A binder for this site on ribonuclease P protein component 2, from Methanobacteriales, faces a mixed surface. Nonpolar side chains on strands and helices lie among glutamates, arginines and loops with exposed backbone, so covering the greasy parts risks burying polar groups without partners. Every binding outcome here is a prediction drawn from a computed structure of the complex, and neither is measured.

The target sequence is: MKLKILPSSLRYKKRYIAFEIISELSLNRRDIINIIWDSCLKVYGECNVSKFRIWVTKLWCPPSLQHGRVMAGLLRCKRGEEKKVISALSLVSQYKGKRVVIHTLGVSGTMRAAMRKFILPLLKNSSGKLEK

The starting binder is an antibody Fv: VH: EVQLVESGGGLVQPKGSLKLSCAASGFTFSDYLMNWVRQAPGKGLEWVARIYIFLGKYVTYYADSVKDRFTISRDDSQSMLYLQMNNLKTEDTAMYYCVRALLTYWGQGTSVTVSS VL: DIQMTQSPASLSASVGETVTITCRASGNINFNLAWFQQKQGKSPQLLVYNARKLADGVPSRFSGSGSGTQYSLKINSLQPEDFGSYYCQHVGVRTYTFGGGTKLEIK

This is the structural model for those sequences.
């Protein structure tokens, strides 16, 4: 039996932001976390960022044959703060002197919906077709 | 030290096929999204295709002008990028560039001429 | 799909003049715009990324500006080496889209 501390109502105070990263350097999990935190802190300052309750919940799983390169992920934040977080992500332009671009793919209320709507469709275009 | 060297261009007849190659060195090739960009003689730049690895699969995207005729692929063990071009048309005549990720590093290009 | 409209298509100017090249996107691209310079017979080179940031080694007489759907590249005090072609480029989620280009010629 798992201990449940809080009712399900706390699950609705969160938003999940799906994002994709393109970079001119290899990025691991620590790099992605630093990029996101540094941008939020630079734009909004420590007092405001603490209110966002930011947590990197999922990063692009390393393929079994790869070097752990990160291309996508999910970010959790407090409901109502997602526009501010998205704005900070859009302002990312570099890391360690190399170009980086972060695209927000979408926002959802649950991790499952974020995966279904925004992350798994990235594989759909492996057939070589551009979607509208 | 980043180097991208294209090869395999040449003269080909319409409806013919050609396979371009790009040898990459100076970086960990498998970590990077790769692109093909082309430029018709005296014309502007046109992005053609890109490829990267996501969740253990190669993910590809194509410009509408080449969709269903061109296939981008890669061999990460040999640090090679490829573009298989089928059913070629005269409007495919261009210099083809191998380009890394955010288009910061460009090869010198390989010329493709489609002429009857 | 985002369409990029670049103007003018060609531009004549003298050394020492200031010129501006514009690029309009069919929708908001949130600073995901780069500028490239291509000299005759050469591969394109990155000048500006994220709309406003100069790439390494690019002279300060180049500057990028804009937001939303409207972006500009300004070249102050033109030098002989600045003549060539200029392209804007949207860094899209799945695709990259170039503007039509601007040929900058010496008058």
């Amino acid at each position: 039996m798992k201990l449940k501390i809080l009712p399900s109502s706390l699950r609705y105070k969160k938003r999940y932001i799906a994002f994709e990263i393109i970079s001119e350097l290899s990025l691991n999990r620590r790099d992605i976390i630093n990029i996101i935190w540094d941008s939020c802190l630079k734009v909004y300052g420590e007092c405001n960022v603490s209110k966002f309750r930011i947590w990197v919940t999922k990063l692009w799983c390393p393929p079994s044959l790869q070097h752990g390169r990160v291309m996508a992920g999910l970010l959790r934040c407090k409901r109502g703060e997602e526009k501010k977080v998205i704005s900070a992500l859009s302002l990312v332009s570099q890391y360690k002197g190399k170009r980086v671009v972060i695209h927000t793919l979408g926002v959802s209320g649950t991790m499952r919906a974020a995966m279904r709507k925004f992350i798994l469709p990235l594989l759909k275009n492996s057939s070589g077709k551009l979607e509208k | 030290e980043v180097q991208l060297v294209e090869s395999g261009g040449g003269l080909v007849q319409p409806k013919g096929s050609l396979k371009l190659s790009c040898a990459a060195s100076g970086f960990t090739f498998s970590d990077y999204l790769m692109n093909w960009v082309r430029q018709a003689p005296g014309k502007g730049l046109e992005w053609v295709a890109r490829i990267y690895i996501f969740l253990g699969k190669y993910v590809t995207y194509y410009a509408d002008s080449v969709k269903d005729r061109f296939t981008i692929s890669r061999d990460d063990s040999q640090s090679m990028l490829y573009l298989q071009m089928n059913n070629l048309k005269t409007e495919d005549t261009a210099m083809y560039y191998c380009v890394r990720a955010l288009l910061t590093y460009w090869g010198q290009g390989t010329s493709v001429t489609v002429s009857s | 799909d985002i369409q990029m409209t670049q103007s003018p298509a060609s531009l004549s100017a003298s050394v020492g003049e200031t010129v501006t090249i514009t690029c309009r996107a069919s929708g908001n691209i949130n600073f995901n715009l780069a500028w490239f310079q291509q000299k005759q017979g050469k591969s394109p080179q990155l000048l500006v990324y994220n709309a406003r940031k100069l790439a390494d080694g690019v002279p300060s007489r180049f500057s990028g500006s804009g937001s939303g759907t409207q972006y500009s590249l300004k070249i102050n005090s033109l030098q002989p080496e600045d003549f060539g072609s200029y392209y804007c480029q949207h860094v899209g989620v799945r695709t990259y889209t170039f503007g039509g280009g601007t040929k900058l010629e010496i008058k």

Residues are numbered sequentially along each chain, not by an antibody scheme. Each round makes replacements in the incumbent, the best design so far.

## Round 1: Beside a glutamate

Heavy-chain arginine 100 to tyrosine is paired with light-chain tyrosine 96 to phenylalanine. The arginine forms a salt bridge with target Glu24 and a hydrogen bond to its backbone, while the tyrosine only grazes target Ile22.

The result is a large predicted loss, and the starting design stays. The variant cannot be placed reliably on the target. Removing a charge partner for Glu24 may contribute, though the lost light-chain hydroxyl could also matter.

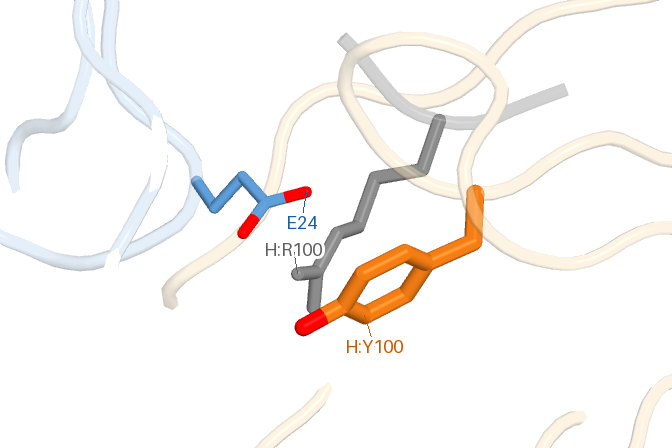
Heavy-chain arginine 100 to tyrosine is shown beside target Glu24, with the old side chain gray, the new one orange and the target blue. These views use one predicted model apiece and draw its polar contacts as dashes; some don't hold up in repeat predictions, and the text doesn't count them.

## Round 2: Neighbors in the third heavy-chain loop

The replacements are heavy-chain alanine 101 to glycine and leucine 102 to tyrosine. Ala101 brushes target Ser23 and Glu24. Leu102 nestles among target residues 22 to 24 and 99 to 101, and its backbone hydrogen-bonds to Glu24 and Arg99.

This variant is expected to be a much weaker binder, and its contacts are uncertain. Tyrosine may be too bulky for the leucine's niche, and glycine may loosen the loop.

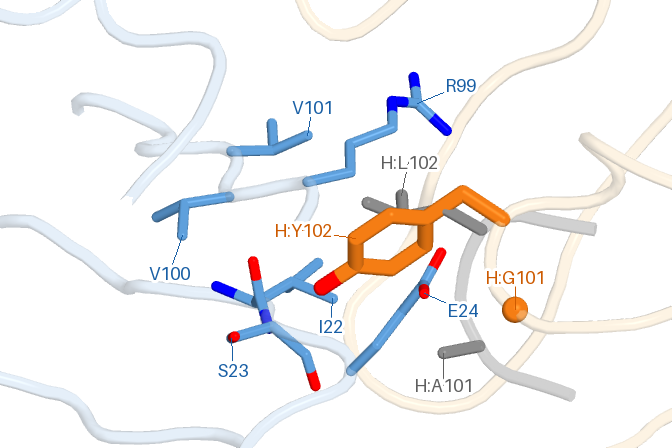
Heavy-chain leucine 102 to tyrosine and alanine 101 to glycine appear among target Ile22, Glu24, Arg99 and Val101.

## Round 3: Two light-chain loops

Light-chain phenylalanine 31 to histidine accompanies light-chain arginine 94 to leucine. Phe31 rests against target Leu91, and Arg94 just reaches target Leu105 and Leu122.

The pair is far inferior by the score, with no dependable geometry. A more polar ring may suit Leu91 poorly, but that effect cannot be separated from the removal of the arginine.

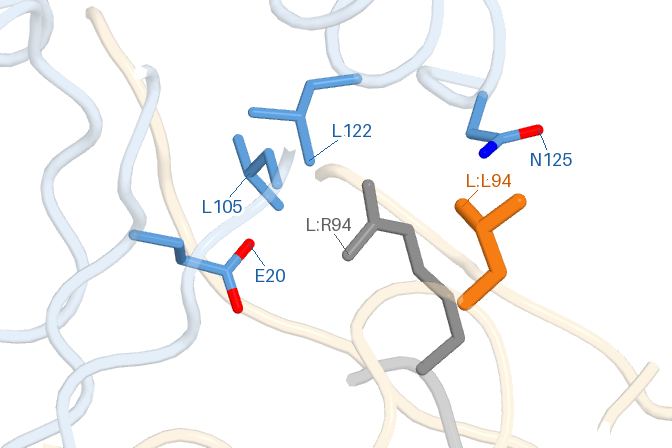
Light-chain arginine 94 to leucine is drawn with target Glu20, Leu105, Leu122 and Asn125.

## Round 4: A hydroxyl and a glycine

The heavy chain takes phenylalanine 54 to tyrosine and leucine 103 to glycine. Phe54 sits in a nonpolar patch formed by target Trp60, Ala72, Ile119, Leu122 and Leu123. Leu103 skims target Glu24.

These replacements are predicted to diminish binding sharply, and no trustworthy arrangement emerges. Burying a hydroxyl without a partner is costly, which is one plausible cause. Extra flexibility beside heavy-chain Leu102 is another.

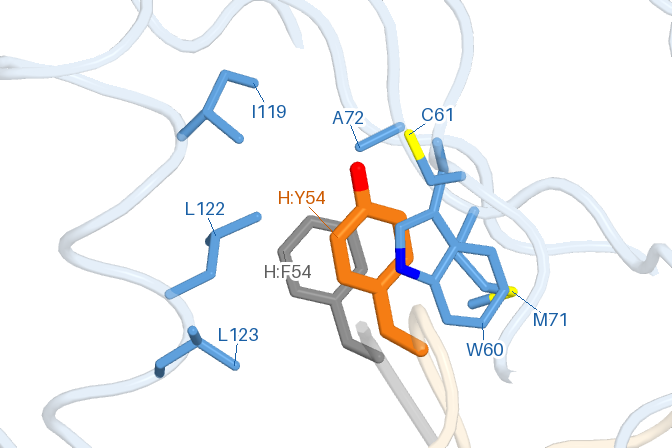
Heavy-chain phenylalanine 54 to tyrosine is overlaid on the incumbent's pose, amid target Trp60, Ala72, Ile119, Leu122 and Leu123.

## Round 5: One carbon fewer at each site

Heavy-chain threonine 28 to serine comes with heavy-chain leucine 102 to valine. Thr28 has no consistent target contact, whereas Leu102 fills the niche around target Ile22 and Val101.

A predicted loss follows, milder than the earlier ones. The model does not settle on a placement, but the shorter valine, which branches nearer the backbone, may leave the niche underfilled.

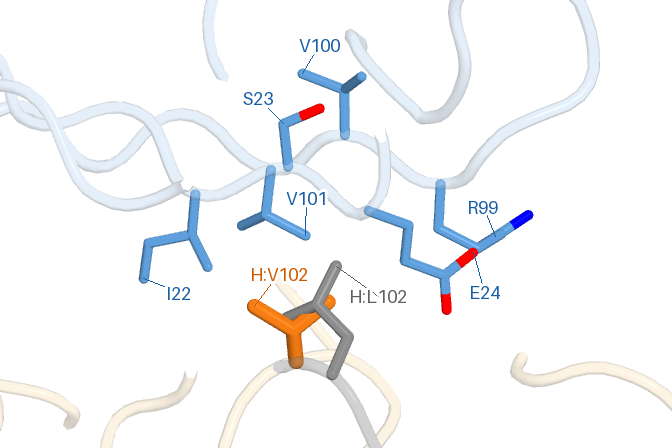
Heavy-chain leucine 102 to valine is seen with target Ile22, Glu24, Arg99 and Val101.

## Round 6: Rings and branches

This round combines heavy-chain leucine 33 to tyrosine with heavy-chain phenylalanine 54 to isoleucine. Leu33 lightly touches target Ile22, and Phe54 occupies the patch around target Trp60.

The variant is expected to bind far more weakly, and its interface is unresolved. Isoleucine is nonpolar but may not substitute for a broad, flat ring, and the new tyrosine could crowd its neighbors.

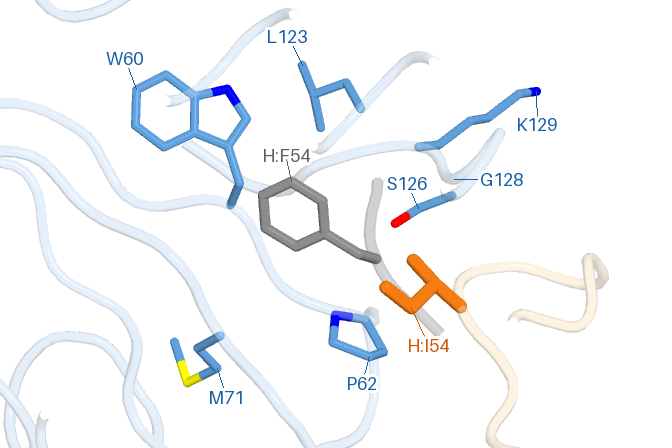
Heavy-chain phenylalanine 54 to isoleucine is shown with target Trp60, Pro62, Met71 and Leu123.

## Round 7: Along a target strand

Light-chain asparagine 32 to histidine joins light-chain valine 91 to isoleucine. Asn32 makes glancing contact with target Val101 and His103. Val91 leans on Val101, and its backbone hydrogen-bonds to His103.

The pair brings a predicted gain and becomes the incumbent. His32 lies against target Ser90, Val101 and His103 and hydrogen-bonds to the backbone of Ile102. Ile91 keeps the backbone bond but gives up the packing. Elsewhere, heavy-chain Tyr32 gains contact with target Arg69 as heavy-chain Ser30 loses its bond there. Histidine's ability to pack and hydrogen-bond at once is a likely explanation, although neither replacement is tested alone.

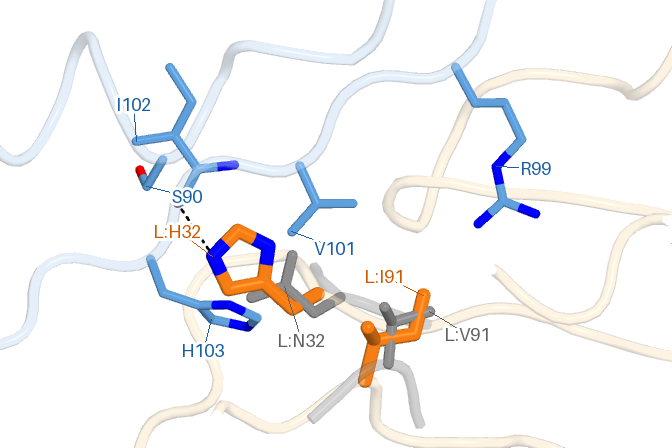
Light-chain asparagine 32 to histidine and valine 91 to isoleucine appear beside target Ser90, Val101, Ile102 and His103.

## Round 8: An amide and an acid

Heavy-chain tyrosine 52 to asparagine is coupled with light-chain glycine 92 to aspartate. In the incumbent, Tyr52 hydrogen-bonds to target Glu20 and covers Val70, while Gly92 scarcely meets target His103.

The predicted loss is large. Asn52 only grazes target Met71, and Asp92 adds no contact. The binder shifts, and light-chain His32 loses its bond to target Ile102. Asparagine is probably too short to do the tyrosine's two jobs, though the added charge may share the blame.

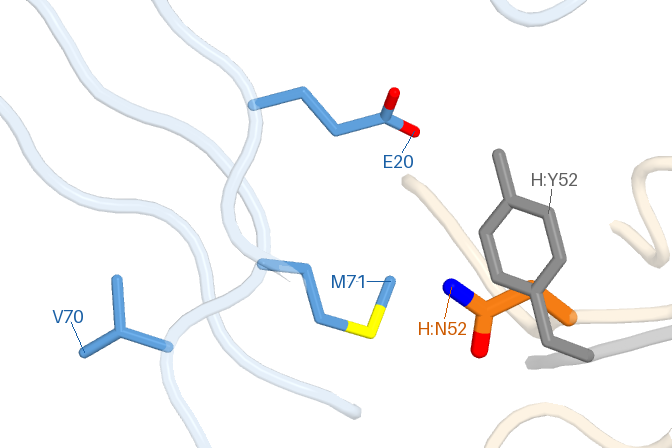
Heavy-chain tyrosine 52 to asparagine is drawn near target Glu20, Val70 and Met71.

## Round 9: A loop and a framework position

The replacements are heavy-chain lysine 57 to tyrosine and light-chain tyrosine 49 to leucine. Lys57 touches target Ser126, and Tyr49, in the framework, lies against target Ser93 and Arg99.

By the score, the variant is inferior. Yet Tyr57 reaches target Leu123, Ser126 and Lys129, Leu49 keeps the same partners, and new hydrogen bonds appear elsewhere. The contacts do not explain this result.

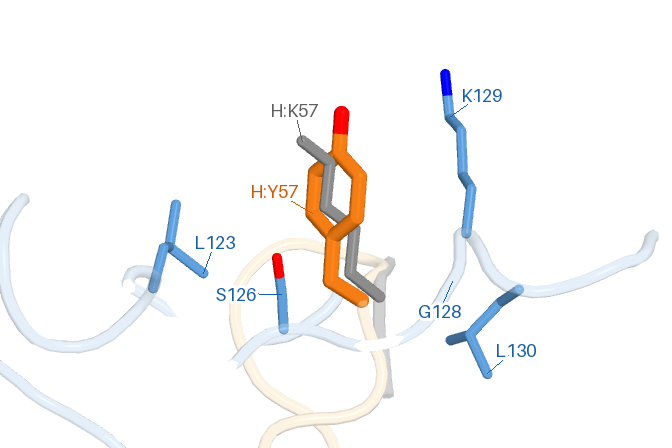
Heavy-chain lysine 57 to tyrosine is shown with target Leu123, Ser126 and Lys129.

## Round 10: Near the target's tail

Heavy-chain valine 59 to histidine goes with light-chain arginine 94 to tryptophan. Val59 rests on target Ser126, and Arg94 now brushes target Pro121.

Together they are predicted to diminish binding greatly. His59 keeps Ser126 and bonds to the backbone of target Asn125, while Trp94 covers target Leu122 and Asn125. However, heavy-chain Phe54 loses Leu122, Lys57 loses Ser126, and Thr60 loses its backbone bond to Asn125. The larger rings may gain their contacts by displacing more useful ones.

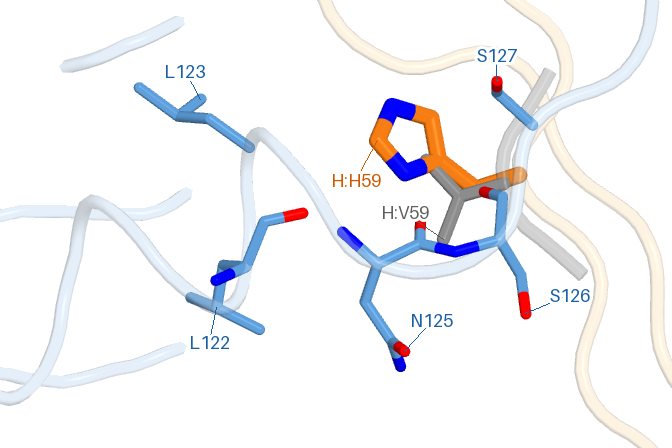
Heavy-chain valine 59 to histidine appears beside target Asn125, Ser126 and Ser127.

## Round 11: The first loop of each chain

Heavy-chain tyrosine 32 to aspartate is paired with light-chain phenylalanine 31 to leucine. Tyr32 contacts target Glu24 and Arg69, hydrogen-bonding to the former's backbone and to the latter. Phe31 lies on target Leu91.

This design is expected to be a stronger binder, and both replacements carry forward. Asp32 forms a salt bridge with Arg69, and Leu31 preserves the nonpolar contact with Leu91. There are apparent costs: heavy-chain Arg100 loses its salt bridge to Glu24 and sits near the like-charged Arg69, and heavy-chain Leu102 loses its backbone bond to Glu24. The new charge pair may outweigh these, but the light-chain leucine could also contribute.

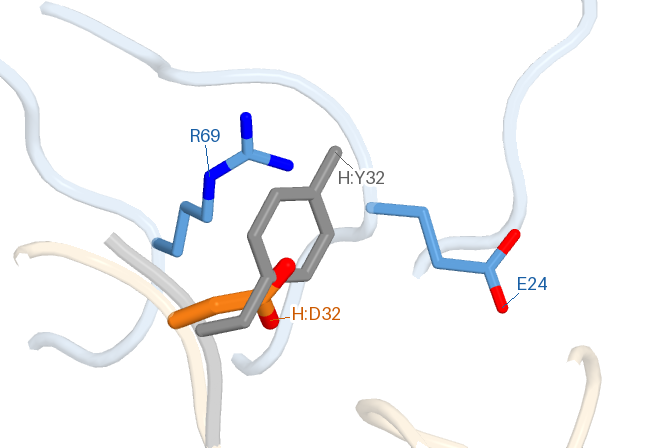
Heavy-chain tyrosine 32 to aspartate is seen with target Glu24 and Arg69.

## Round 12: A reversion and a serine

Heavy-chain aspartate 32 to tyrosine comes with light-chain valine 93 to serine. Asp32 pairs with target Arg69, and Val93 spans target His103 and Leu105.

The variant is far inferior by the score. Tyr32 offers Arg69 a hydrogen bond in place of a salt bridge, and Ser93 keeps only His103. Heavy-chain Arg100 regains its salt bridge with target Glu24, but heavy-chain Leu33 loses target Ile22. Both the lost Arg69 pairing and the thinner nonpolar packing are plausible causes.

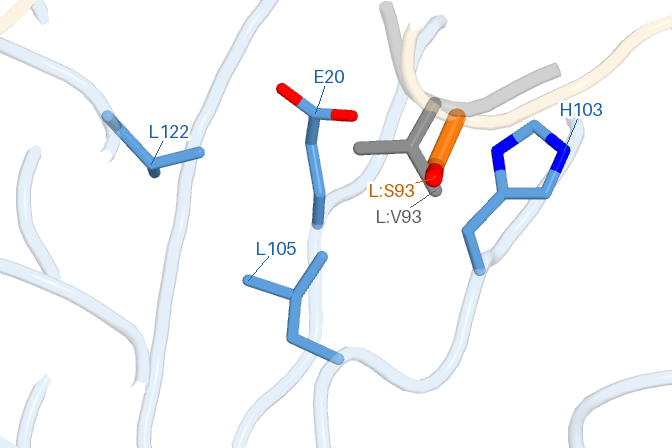
Light-chain valine 93 to serine is drawn with target Glu20, His103, Leu105 and Leu122.

## Round 13: A ring added, a ring removed

Heavy-chain leucine 55 to phenylalanine accompanies light-chain tyrosine 49 to glutamine. Leu55 fits against target Trp60 and Leu123, and Tyr49 against target Ser93 and Arg99.

A large predicted loss results, without a credible bound structure. Phenylalanine may overfill the Trp60 patch. Both variants lacking Tyr49 fare worse, hinting that its ring matters, though each carries a second replacement.

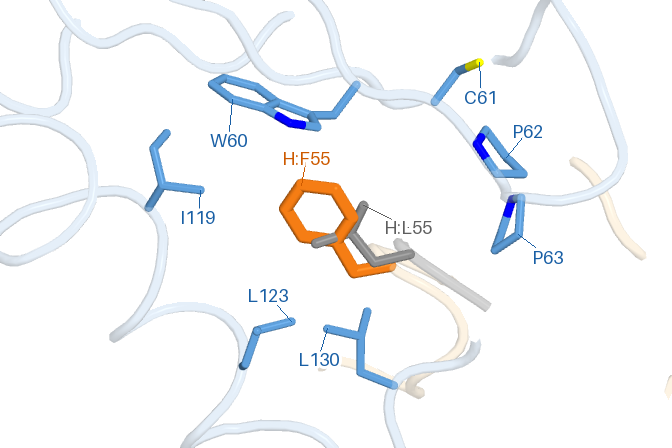
Heavy-chain leucine 55 to phenylalanine is shown among target Trp60, Pro63, Ile119 and Leu123.

## Round 14: A glycine added, a glycine removed

The replacements are heavy-chain leucine 102 to glycine and light-chain glycine 92 to alanine. Leu102 is surrounded by target Ile22, Glu24, Arg99 and Val101, while Gly92 is at the fringe of target His103.

The variant is expected to be a much weaker binder, and its position on the target is unclear. Glycine would empty the leucine's niche, consistent with a need for matching size there. Alanine might also disturb the light-chain loop.

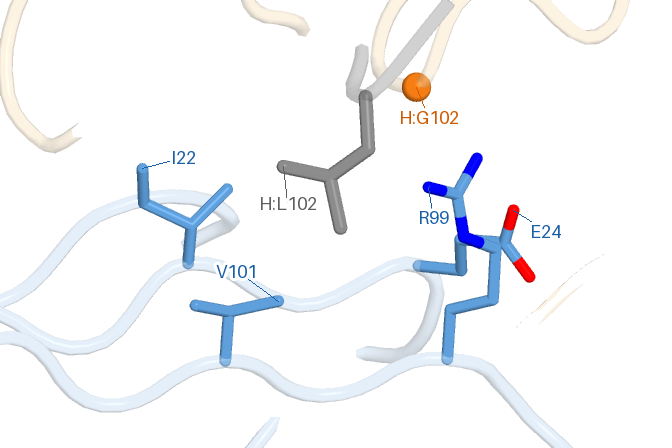
Heavy-chain leucine 102 to glycine appears with target Ile22, Glu24, Arg99 and Val101.

## What the predictions favor

The best design is the incumbent from round 11, predicted to bind far better than the start, with a confidently modeled interface. It carries heavy-chain Asp32 and light-chain Leu31, His32 and Ile91.

Its sequence is: VH: EVQLVESGGGLVQPKGSLKLSCAASGFTFSDDLMNWVRQAPGKGLEWVARIYIFLGKYVTYYADSVKDRFTISRDDSQSMLYLQMNNLKTEDTAMYYCVRALLTYWGQGTSVTVSS VL: DIQMTQSPASLSASVGETVTITCRASGNINLHLAWFQQKQGKSPQLLVYNARKLADGVPSRFSGSGSGTQYSLKINSLQPEDFGSYYCQHIGVRTYTFGGGTKLEIK

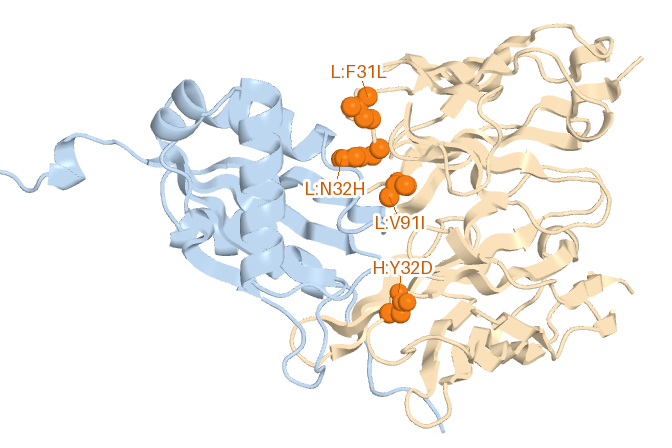
The whole final complex shows the target in pale blue and the binder in pale orange, with side chains that differ from the start as orange spheres.

The predictions favor closely fitted nonpolar anchors bordered by specific polar partners, although paired replacements leave each position's share uncertain. On the heavy chain, they favor leucine at 102 for the niche around target Ile22 and Val101, phenylalanine at 54 and leucine at 55 for the patch around target Trp60 and Leu123, and tyrosine at 52 over target Val70. Aspartates at heavy-chain 31 and 32 complement target Arg69.

On the light chain, they favor histidine at 32 to bond with the backbone of target Ile102, leucine at 31 against target Leu91, valine at 93 against target Leu105, and tyrosine at 49 beside target Arg99. The backbone at light-chain 91 holds target His103.

They argue against resizing the anchors, putting polar groups into nonpolar contacts, and adding bulky rings near the target's tail, even where those rings make new contacts.